Nanobody swaps against a Methylibium BLUF domain-containing protein

The nanobody covered a largely hydrophobic surface on a BLUF domain-containing protein from Methylibium, spanning a helix, a strand, the loop after it and the C-terminal tail. All structures were computed, so every binding effect here is a prediction and not a measurement.

Target: MTTLSQFLYLSQVRGDKPFETIAEVVAEARRLNAEQSITGVLVFDGAQVCQYVEGEPGAIDALIERLVVDQRHEKLQVLHHGPLPGERRFAGWRLGYLMLDDGGDLTRFDALGGEDAIASFLEQLPWVDLEP

Starting nanobody: QVQLVESGGGLVQAGGSLRLSCAASGITLSRGPSAWYRQDPGKQRALVARISLRGRTKYDDSVKGRFTISRDNAKNTVHLQMNSLKPEDTAVYYCNAFSFKLFAEYWGQGTQVTVSS

Computed backbone of the complex, before any changes:
Amino acid sequence: MTTLSQFLYLSQVRGDKPFETIAEVVAEARRLNAEQSITGVLVFDGAQVCQYVEGEPGAIDALIERLVVDQRHEKLQVLHHGPLPGERRFAGWRLGYLMLDDGGDLTRFDALGGEDAIASFLEQLPWVDLEP
Amino acid sequence: QVQLVESGGGLVQAGGSLRLSCAASGITLSRGPSAWYRQDPGKQRALVARISLRGRTKYDDSVKGRFTISRDNAKNTVHLQMNSLKPEDTAVYYCNAFSFKLFAEYWGQGTQVTVSS
């Protein structure tokens, strides 16, 4: 069995047209993640993204390198990067949308790293609208 | 061409009820989330209620138990039933929806709700 990696991060979309920017990001991500067998979910709230991905360690490392240099977002905060302790949680890669009030649910992740960040993200997921 | 058109606002005495409706064209409301926001003069719009793609609802604490959001998929409308209205509920109410297909959010023109003492 191949040990997979998982990666969770939060970032802010750069610029004054975040929906257009994320539309471009999502179009690229669908293609690349399918080619590299990366599964997970990207959650967008109108200003920020929080993405969970799982896949082969090399593919996840390559994705991280692309994120670090991507000018379309800023304030990249890695919440967790490490081995996936079991089977994949997601069958594919999907976009989620979270309608937020002033409090912003995506900013609740104060804890750095660890399984606490993953657990907190997964607890939010039922409230996220996943693309049909 | 996407349109959200609100109706059902107006003047009502405290303790009364109103039902706001938002009719959508150009998008299918059952394929994305919808919401009602309010705007007081000089303030930013604030969430009142939302309904997810799958029908899950969330409310601002100030309206819980008094307001109900619902979606009629056959008529492609979203509604806000407003009961036990208070003067503090006076605001312009806006319909909001997100489309995954078009990857954009849309807003209605707003409908005035005025609650008199």
């Amino acid at each position: 069995m191949t040990t997979l990696s998982q990666f969770l991060y939060l970032s802010q979309v750069r610029g004054d047209k975040p929906f257009e920017t994320i539309a471009e990001v999502v179009a690229e991500a669908r293609r690349l993640n399918a080619e590299q067998s990366i599964t997970g979910v990207l959650v967008f709230d109108g200003a920020q993204v929080c993405q969970y991905v799982e896949g082969e360690p090399g593919a996840i490392d390559a994705l991280i390198e692309r994120l670090v240099v991507d000018q379309r977002h800023e304030k990249l905060q890695v919440l967790h990067h490490g081995p996936l302790p079991g089977e994949r949680r997601f069958a594919g890669w999907r976009l989620g949308y979270l309608m937020l009030d002033d409090g912003g649910d995506l900013t609740r992740f104060d804890a750095l790293g660890g399984e606490d960040a993953i657990a907190s993200f997964l607890e939010q997921l039922p409230w996220v609208d996943l693309e049909p | 061409q996407v349109q959200l058109v609100e109706s059902g606002g107006g003047l009502v005495q405290a303790g009364g009820s109103l039902r706001l409706s938002c009719a959508a064209s150009g998008i299918t409301l059952s394929r994305g989330p919808s919401a009602w926001y309010r705007q007081d003069p000089g303030k930013q719009r604030a969430l009142v209620a939302r309904i997810s793609l799958r029908g899950r609802t969330k409310y601002d604490d100030s309206v819980k138990g008094r307001f109900t959001i619902s979606r009629d998929n056959a008529k492609n409308t979203v509604h806000l039933q407003m009961n036990s209205l208070k003067p503090e509920d006076t605001a312009v109410y806006y319909c909001n929806a997100f489309s995954f297909k078009l990857f954009a959010e849309y807003w209605g023109q707003g409908t005035q709700v005025t609650v008199s003492s």

Numbering is sequential along each chain, not by an antibody scheme. Every swap was made in the binder, starting from the running best.

Round 1. The call for S52E was that predicted binding fell sharply. Ser52 in CDR2 had grazed the target's Asp129, and the glutamate variant could not be placed reliably. Repulsion between two acidic side chains was a plausible cause.

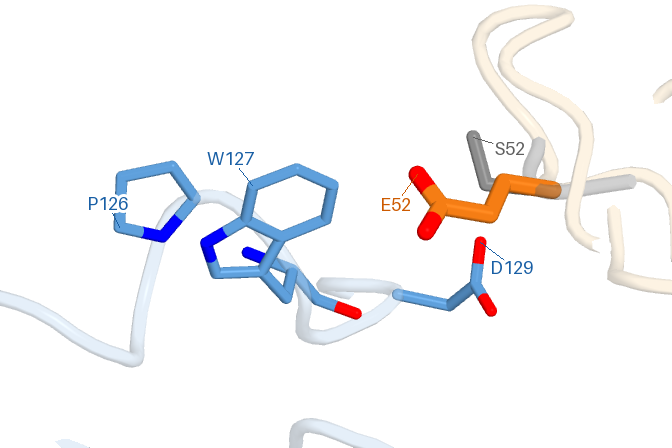
S52E beside target Pro126, Trp127 and Asp129, with the old side chain gray, the new one orange and target residues blue. In every panel, a dashed line is a polar contact in that particular model; the text goes by what most predictions agree on, which may be fewer bonds.

Round 2. With F103G/E105S in place, the binder was predicted to bind worse. In CDR3, Phe103 had rested against the target's Phe19, Ile22, Ala23, Phe44 and Leu95, and Glu105 against Phe19. No dependable pose emerged. Glycine probably left that hydrophobic patch uncovered, though either swap could have contributed.

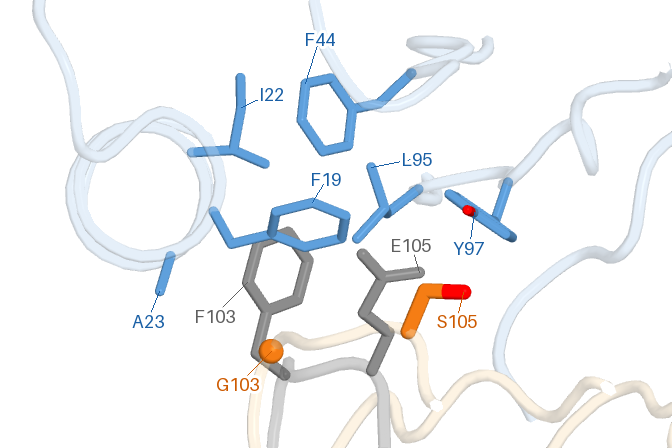
F103G/E105S with target Phe19, Ile22, Ala23, Phe44, Leu95 and Tyr97.

Round 3. Modelling suggested that R31N/F103G greatly hindered recognition. Arg31 in CDR1 had leaned on the target's Pro132, and the variant's placement was uncertain. Glycine at 103 was common to this decline and the last, which cast suspicion on it without isolating it.

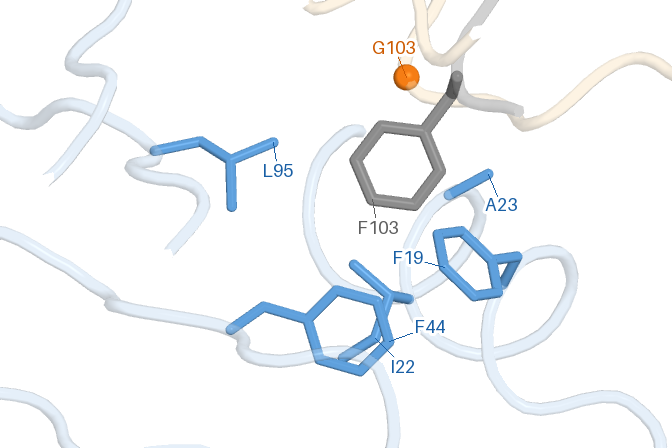
F103G with target Phe19, Ile22, Ala23, Phe44 and Leu95.

Round 4. For R56Y/F98S, the interface was predicted to bind far worse. Arg56 in CDR2 had lain against the target's Trp127, and Phe98 in CDR3 against Phe19 and Tyr97. No trustworthy pose remained. A small, polar serine seemed a poor partner for those rings, but its share of the loss was unresolved.

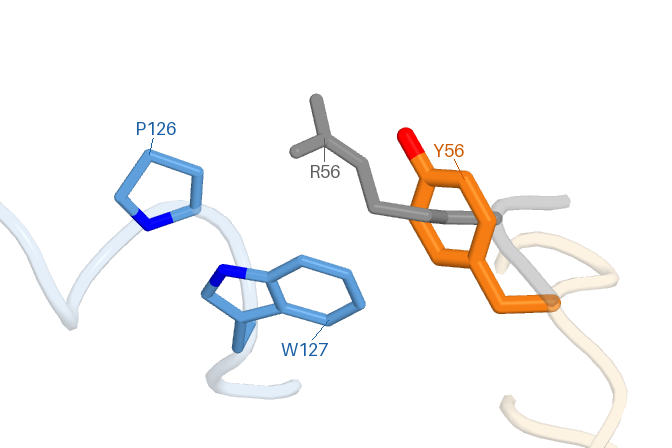
R56Y with target Pro126 and Trp127.

Round 5. Predicted affinity for N96Y improved over the running best. Asn96, at the base of CDR3, had only brushed the target's Met99. Tyrosine packed against that methionine and hydrogen-bonded to target Tyr97, suggesting that its reach and hydroxyl both helped. The binder's Tyr37 replaced Ala35 against Met99, and Glu105 also hydrogen-bonded to Tyr97. N96Y was carried forward.

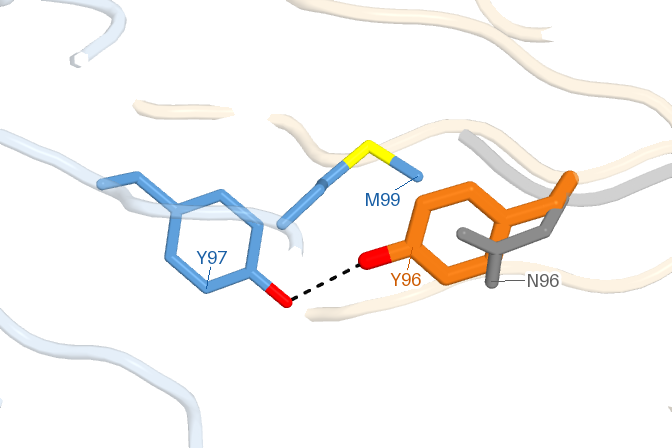
N96Y with target Tyr97 and Met99.

Round 6. The call for R31N/F103I was that predicted binding rose. Asn31 gave up the contact with target Pro132. Ile103 kept the target's Ile22, Ala23 and Leu95, lost Phe19 and Phe44, and reached Val26, so a branched aliphatic side chain appeared to suit this patch. Binder Ala35 returned to Met99, while the new Tyr37 and Glu105 contacts lapsed. Both swaps were kept, with credit undivided.

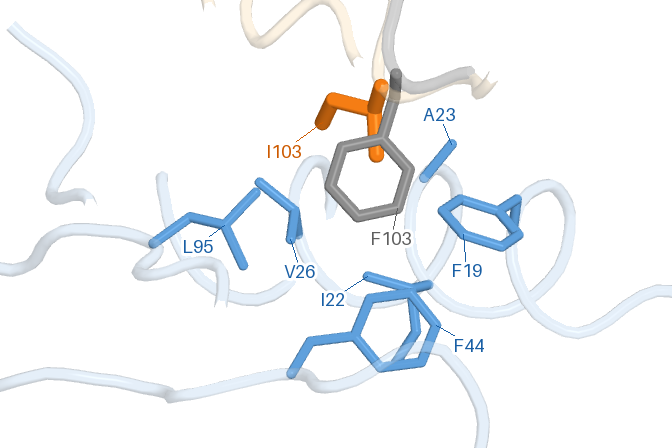
F103I with target Phe19, Ile22, Ala23, Val26, Phe44 and Leu95.

Round 7. Carrying R56N/F98Y/I103F/E105D, the binder was expected to bind far worse. Arg56 had skimmed the target's Pro126 and Trp127, Phe98 and Glu105 had shared Phe19, and Ile103 had covered the helix patch. The variant gave no reliable pose, and the simultaneous swaps obscured the cause.

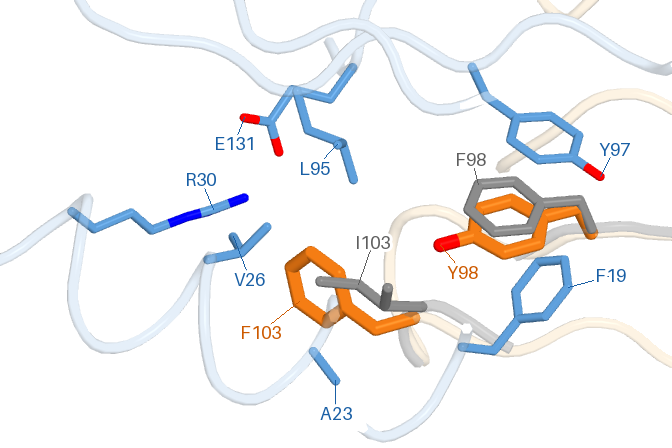
I103F and F98Y, with the variant laid onto the earlier design's pose, near target Phe19, Val26, Leu95 and Tyr97.

Round 8. Modelling suggested that L53F/F98W strongly hindered recognition. In CDR2, Phe53 preserved leucine's backbone hydrogen bond to target Asp129 and its contact with Pro132. Trp98 retained the target's Phe19 and Tyr97 and added Phe44. Binder Tyr96 gained packing against Tyr97, while Phe100 lost Pro132. These contacts did not explain so large a drop, though the bulkier rings may have fitted poorly.

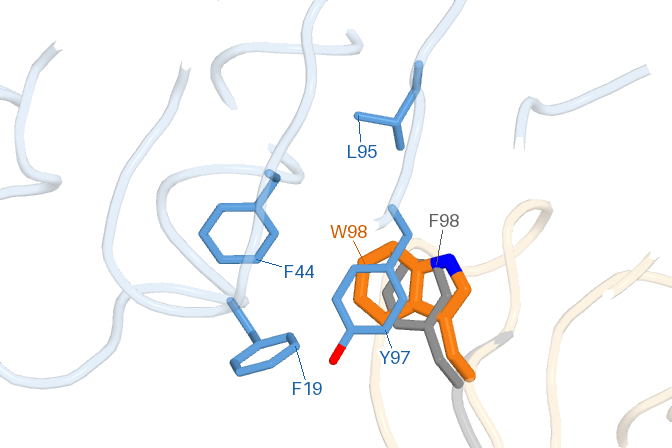
F98W with target Phe19, Phe44, Leu95 and Tyr97.

Round 9. For S34Q/L53I/I103V/A104K, the interface was predicted to bind better. Gln34 in CDR1, like serine, just touched target Met99. Ile53 kept leucine's contacts and added packing against Asp129. Val103 held all of isoleucine's partners, and Lys104 lost alanine's faint contact with Phe19. Binder Asn31 reached Pro132, and Phe100 traded that proline for a backbone hydrogen bond to target Arg30, while Ala35 left Met99. The tail may have been seated better, but no swap could be singled out. All were carried forward.

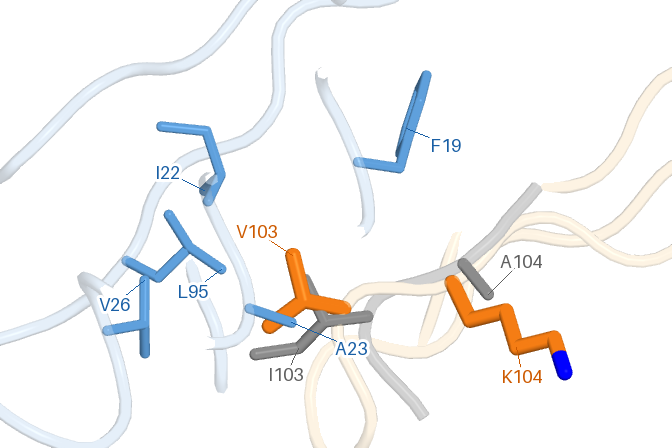
I103V and A104K with target Phe19, Ile22, Ala23, Val26 and Leu95.

Round 10. Predicted affinity for N31P/R50K/F98I/F100Y declined steeply from the running best. Asn31 had met target Pro132, Arg50 had met Met99, and Phe98 had met Phe19 and Tyr97. Phe100 in CDR3 had nestled between the target's strand (Leu95 to Tyr97) and tail (Asp129 to Glu131). The variant's position was unresolved. Altering both phenylalanines plausibly disturbed the centre of the interface.

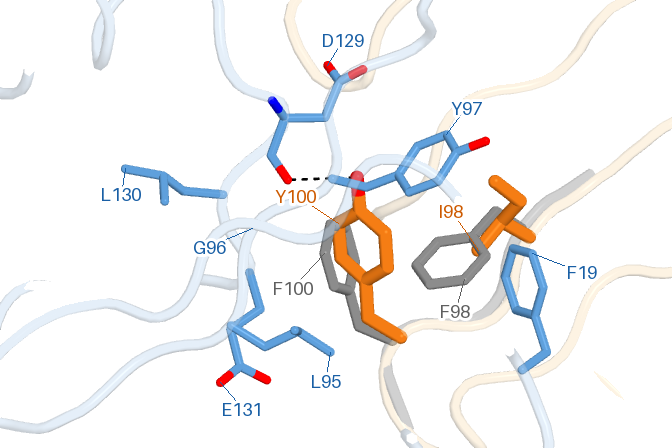
F100Y and F98I with target Phe19, Leu95, Gly96, Tyr97, Asp129, Leu130 and Glu131.

Round 11. The call for F98Y/F100V was that predicted binding dropped heavily. The same phenylalanines changed, this time without other swaps, and again no credible pose formed. Valine may have been too short to bridge the target's strand and tail, and a hydroxyl at 98 may have been unwelcome. The effects could not be separated.

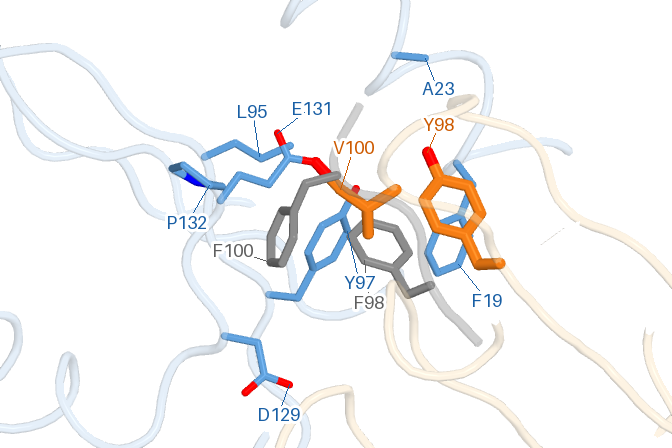
F100V and F98Y with target Phe19, Leu95, Tyr97, Asp129, Glu131 and Pro132.

Round 12. With S52G in place, the binder was predicted to bind about the same, and the running best stood. Glycine grazed target Asp129 just as serine had. Taken with round 1, this suggested that the hydroxyl was dispensable but a larger, acidic side chain was not tolerated.

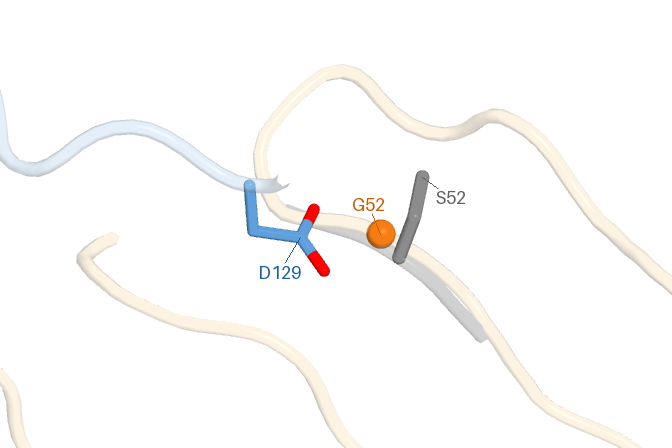
S52G with target Asp129.

Round 13. Modelling suggested that Q34S left recognition essentially unchanged. Restoring serine removed a marginal contact with target Met99, which binder Tyr37 now touched. Gln34 stayed, although it had probably contributed little in round 9.

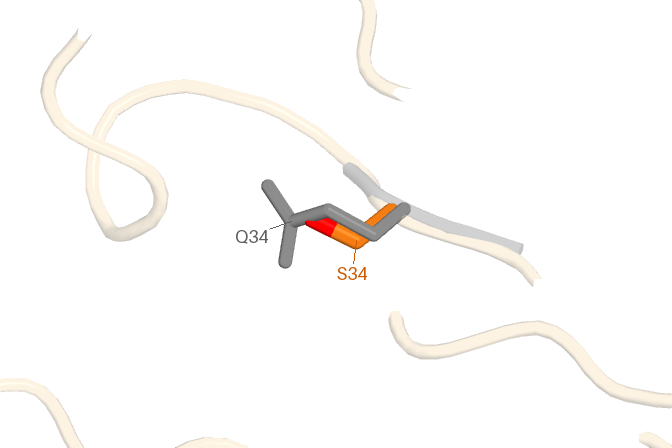
Q34S, with no target residue close enough to be drawn.

Round 14. For P33G, the interface was predicted to bind worse. Pro33 in CDR1 had packed against the target's Tyr97, Met99 and Asp129, whereas glycine offered only a backbone hydrogen bond to Asp129. The binder also lost its hold on target Pro132 through Asn31, Arg30 through Phe100 and Val26 through Val103. Arg56 gained Pro126, but like charges drew close: binder Arg54 to target Arg94, and binder Asp60 to target Asp102. Proline probably supplied both packing and loop rigidity.

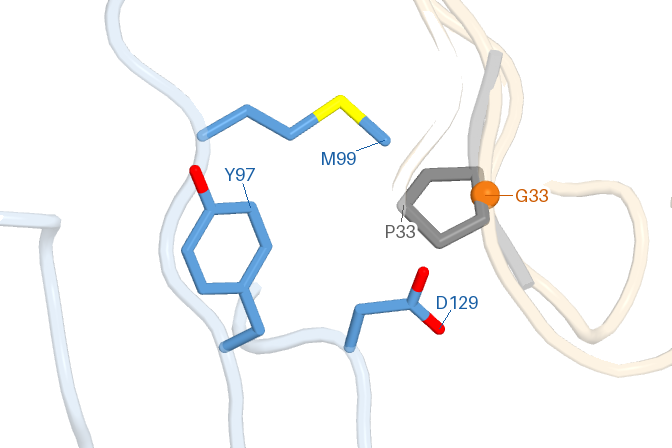
P33G with target Tyr97, Met99 and Asp129.

Round 15. Predicted affinity for S52P/R54K/V103L/E105L fell far below the running best. Pro52 still brushed target Asp129, and position 54 still had no lasting partner. Leu103 matched valine's contacts, and Leu105 added target Tyr97 to Phe19. Binder Ala35 regained Met99, but Pro33 lost Tyr97 and Phe100 lost its bond to Arg30. The contacts hardly accounted for the size of the decline, though proline may have strained CDR2.

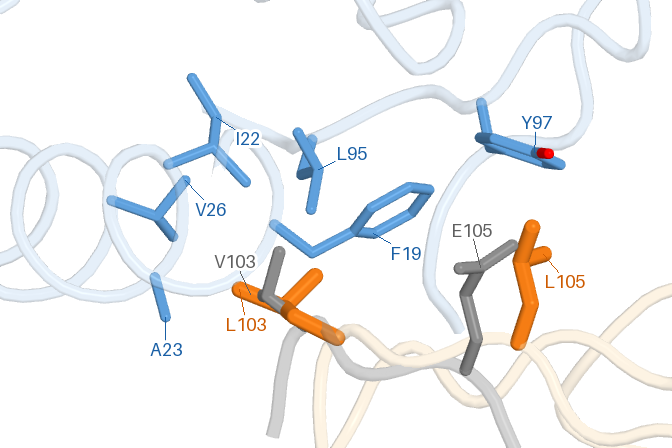
V103L and E105L with target Phe19, Ile22, Ala23, Val26, Leu95 and Tyr97.

The best design overall came from round 9 and carried R31N/S34Q/L53I/N96Y/F103V/A104K. It was predicted to bind far better than the start, with a confidently modelled interface.

Final nanobody: QVQLVESGGGLVQAGGSLRLSCAASGITLSNGPQAWYRQDPGKQRALVARISIRGRTKYDDSVKGRFTISRDNAKNTVHLQMNSLKPEDTAVYYCYAFSFKLVKEYWGQGTQVTVSS

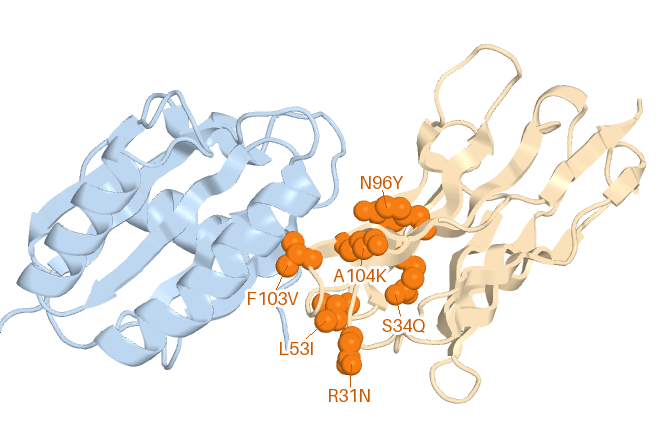
The whole final complex, with the target pale blue, the binder pale orange and side chains that differ from the start as orange spheres.

The predictions favored a hydrophobic CDR3: Tyr96 against the target's Met99 and hydrogen-bonded to Tyr97, Phe98 against Phe19 and Tyr97, Phe100 between strand and tail, and a branched valine or isoleucine at 103 against Ile22, Ala23, Val26 and Leu95. Around this core, they favored Pro33 against target Tyr97 and Met99, a small neutral residue at 52, and an aliphatic residue at 53 with its backbone bonded to target Asp129. At the rim, the best design had Arg56 on the target's Pro126 and Trp127, and Lys58 in a salt bridge with target Asp101.

The predictions argued against glutamate at 52 and glycine at 33. Glycine at 103 and every replacement of Phe98 or Phe100 also fared poorly, although these were only tried alongside other swaps.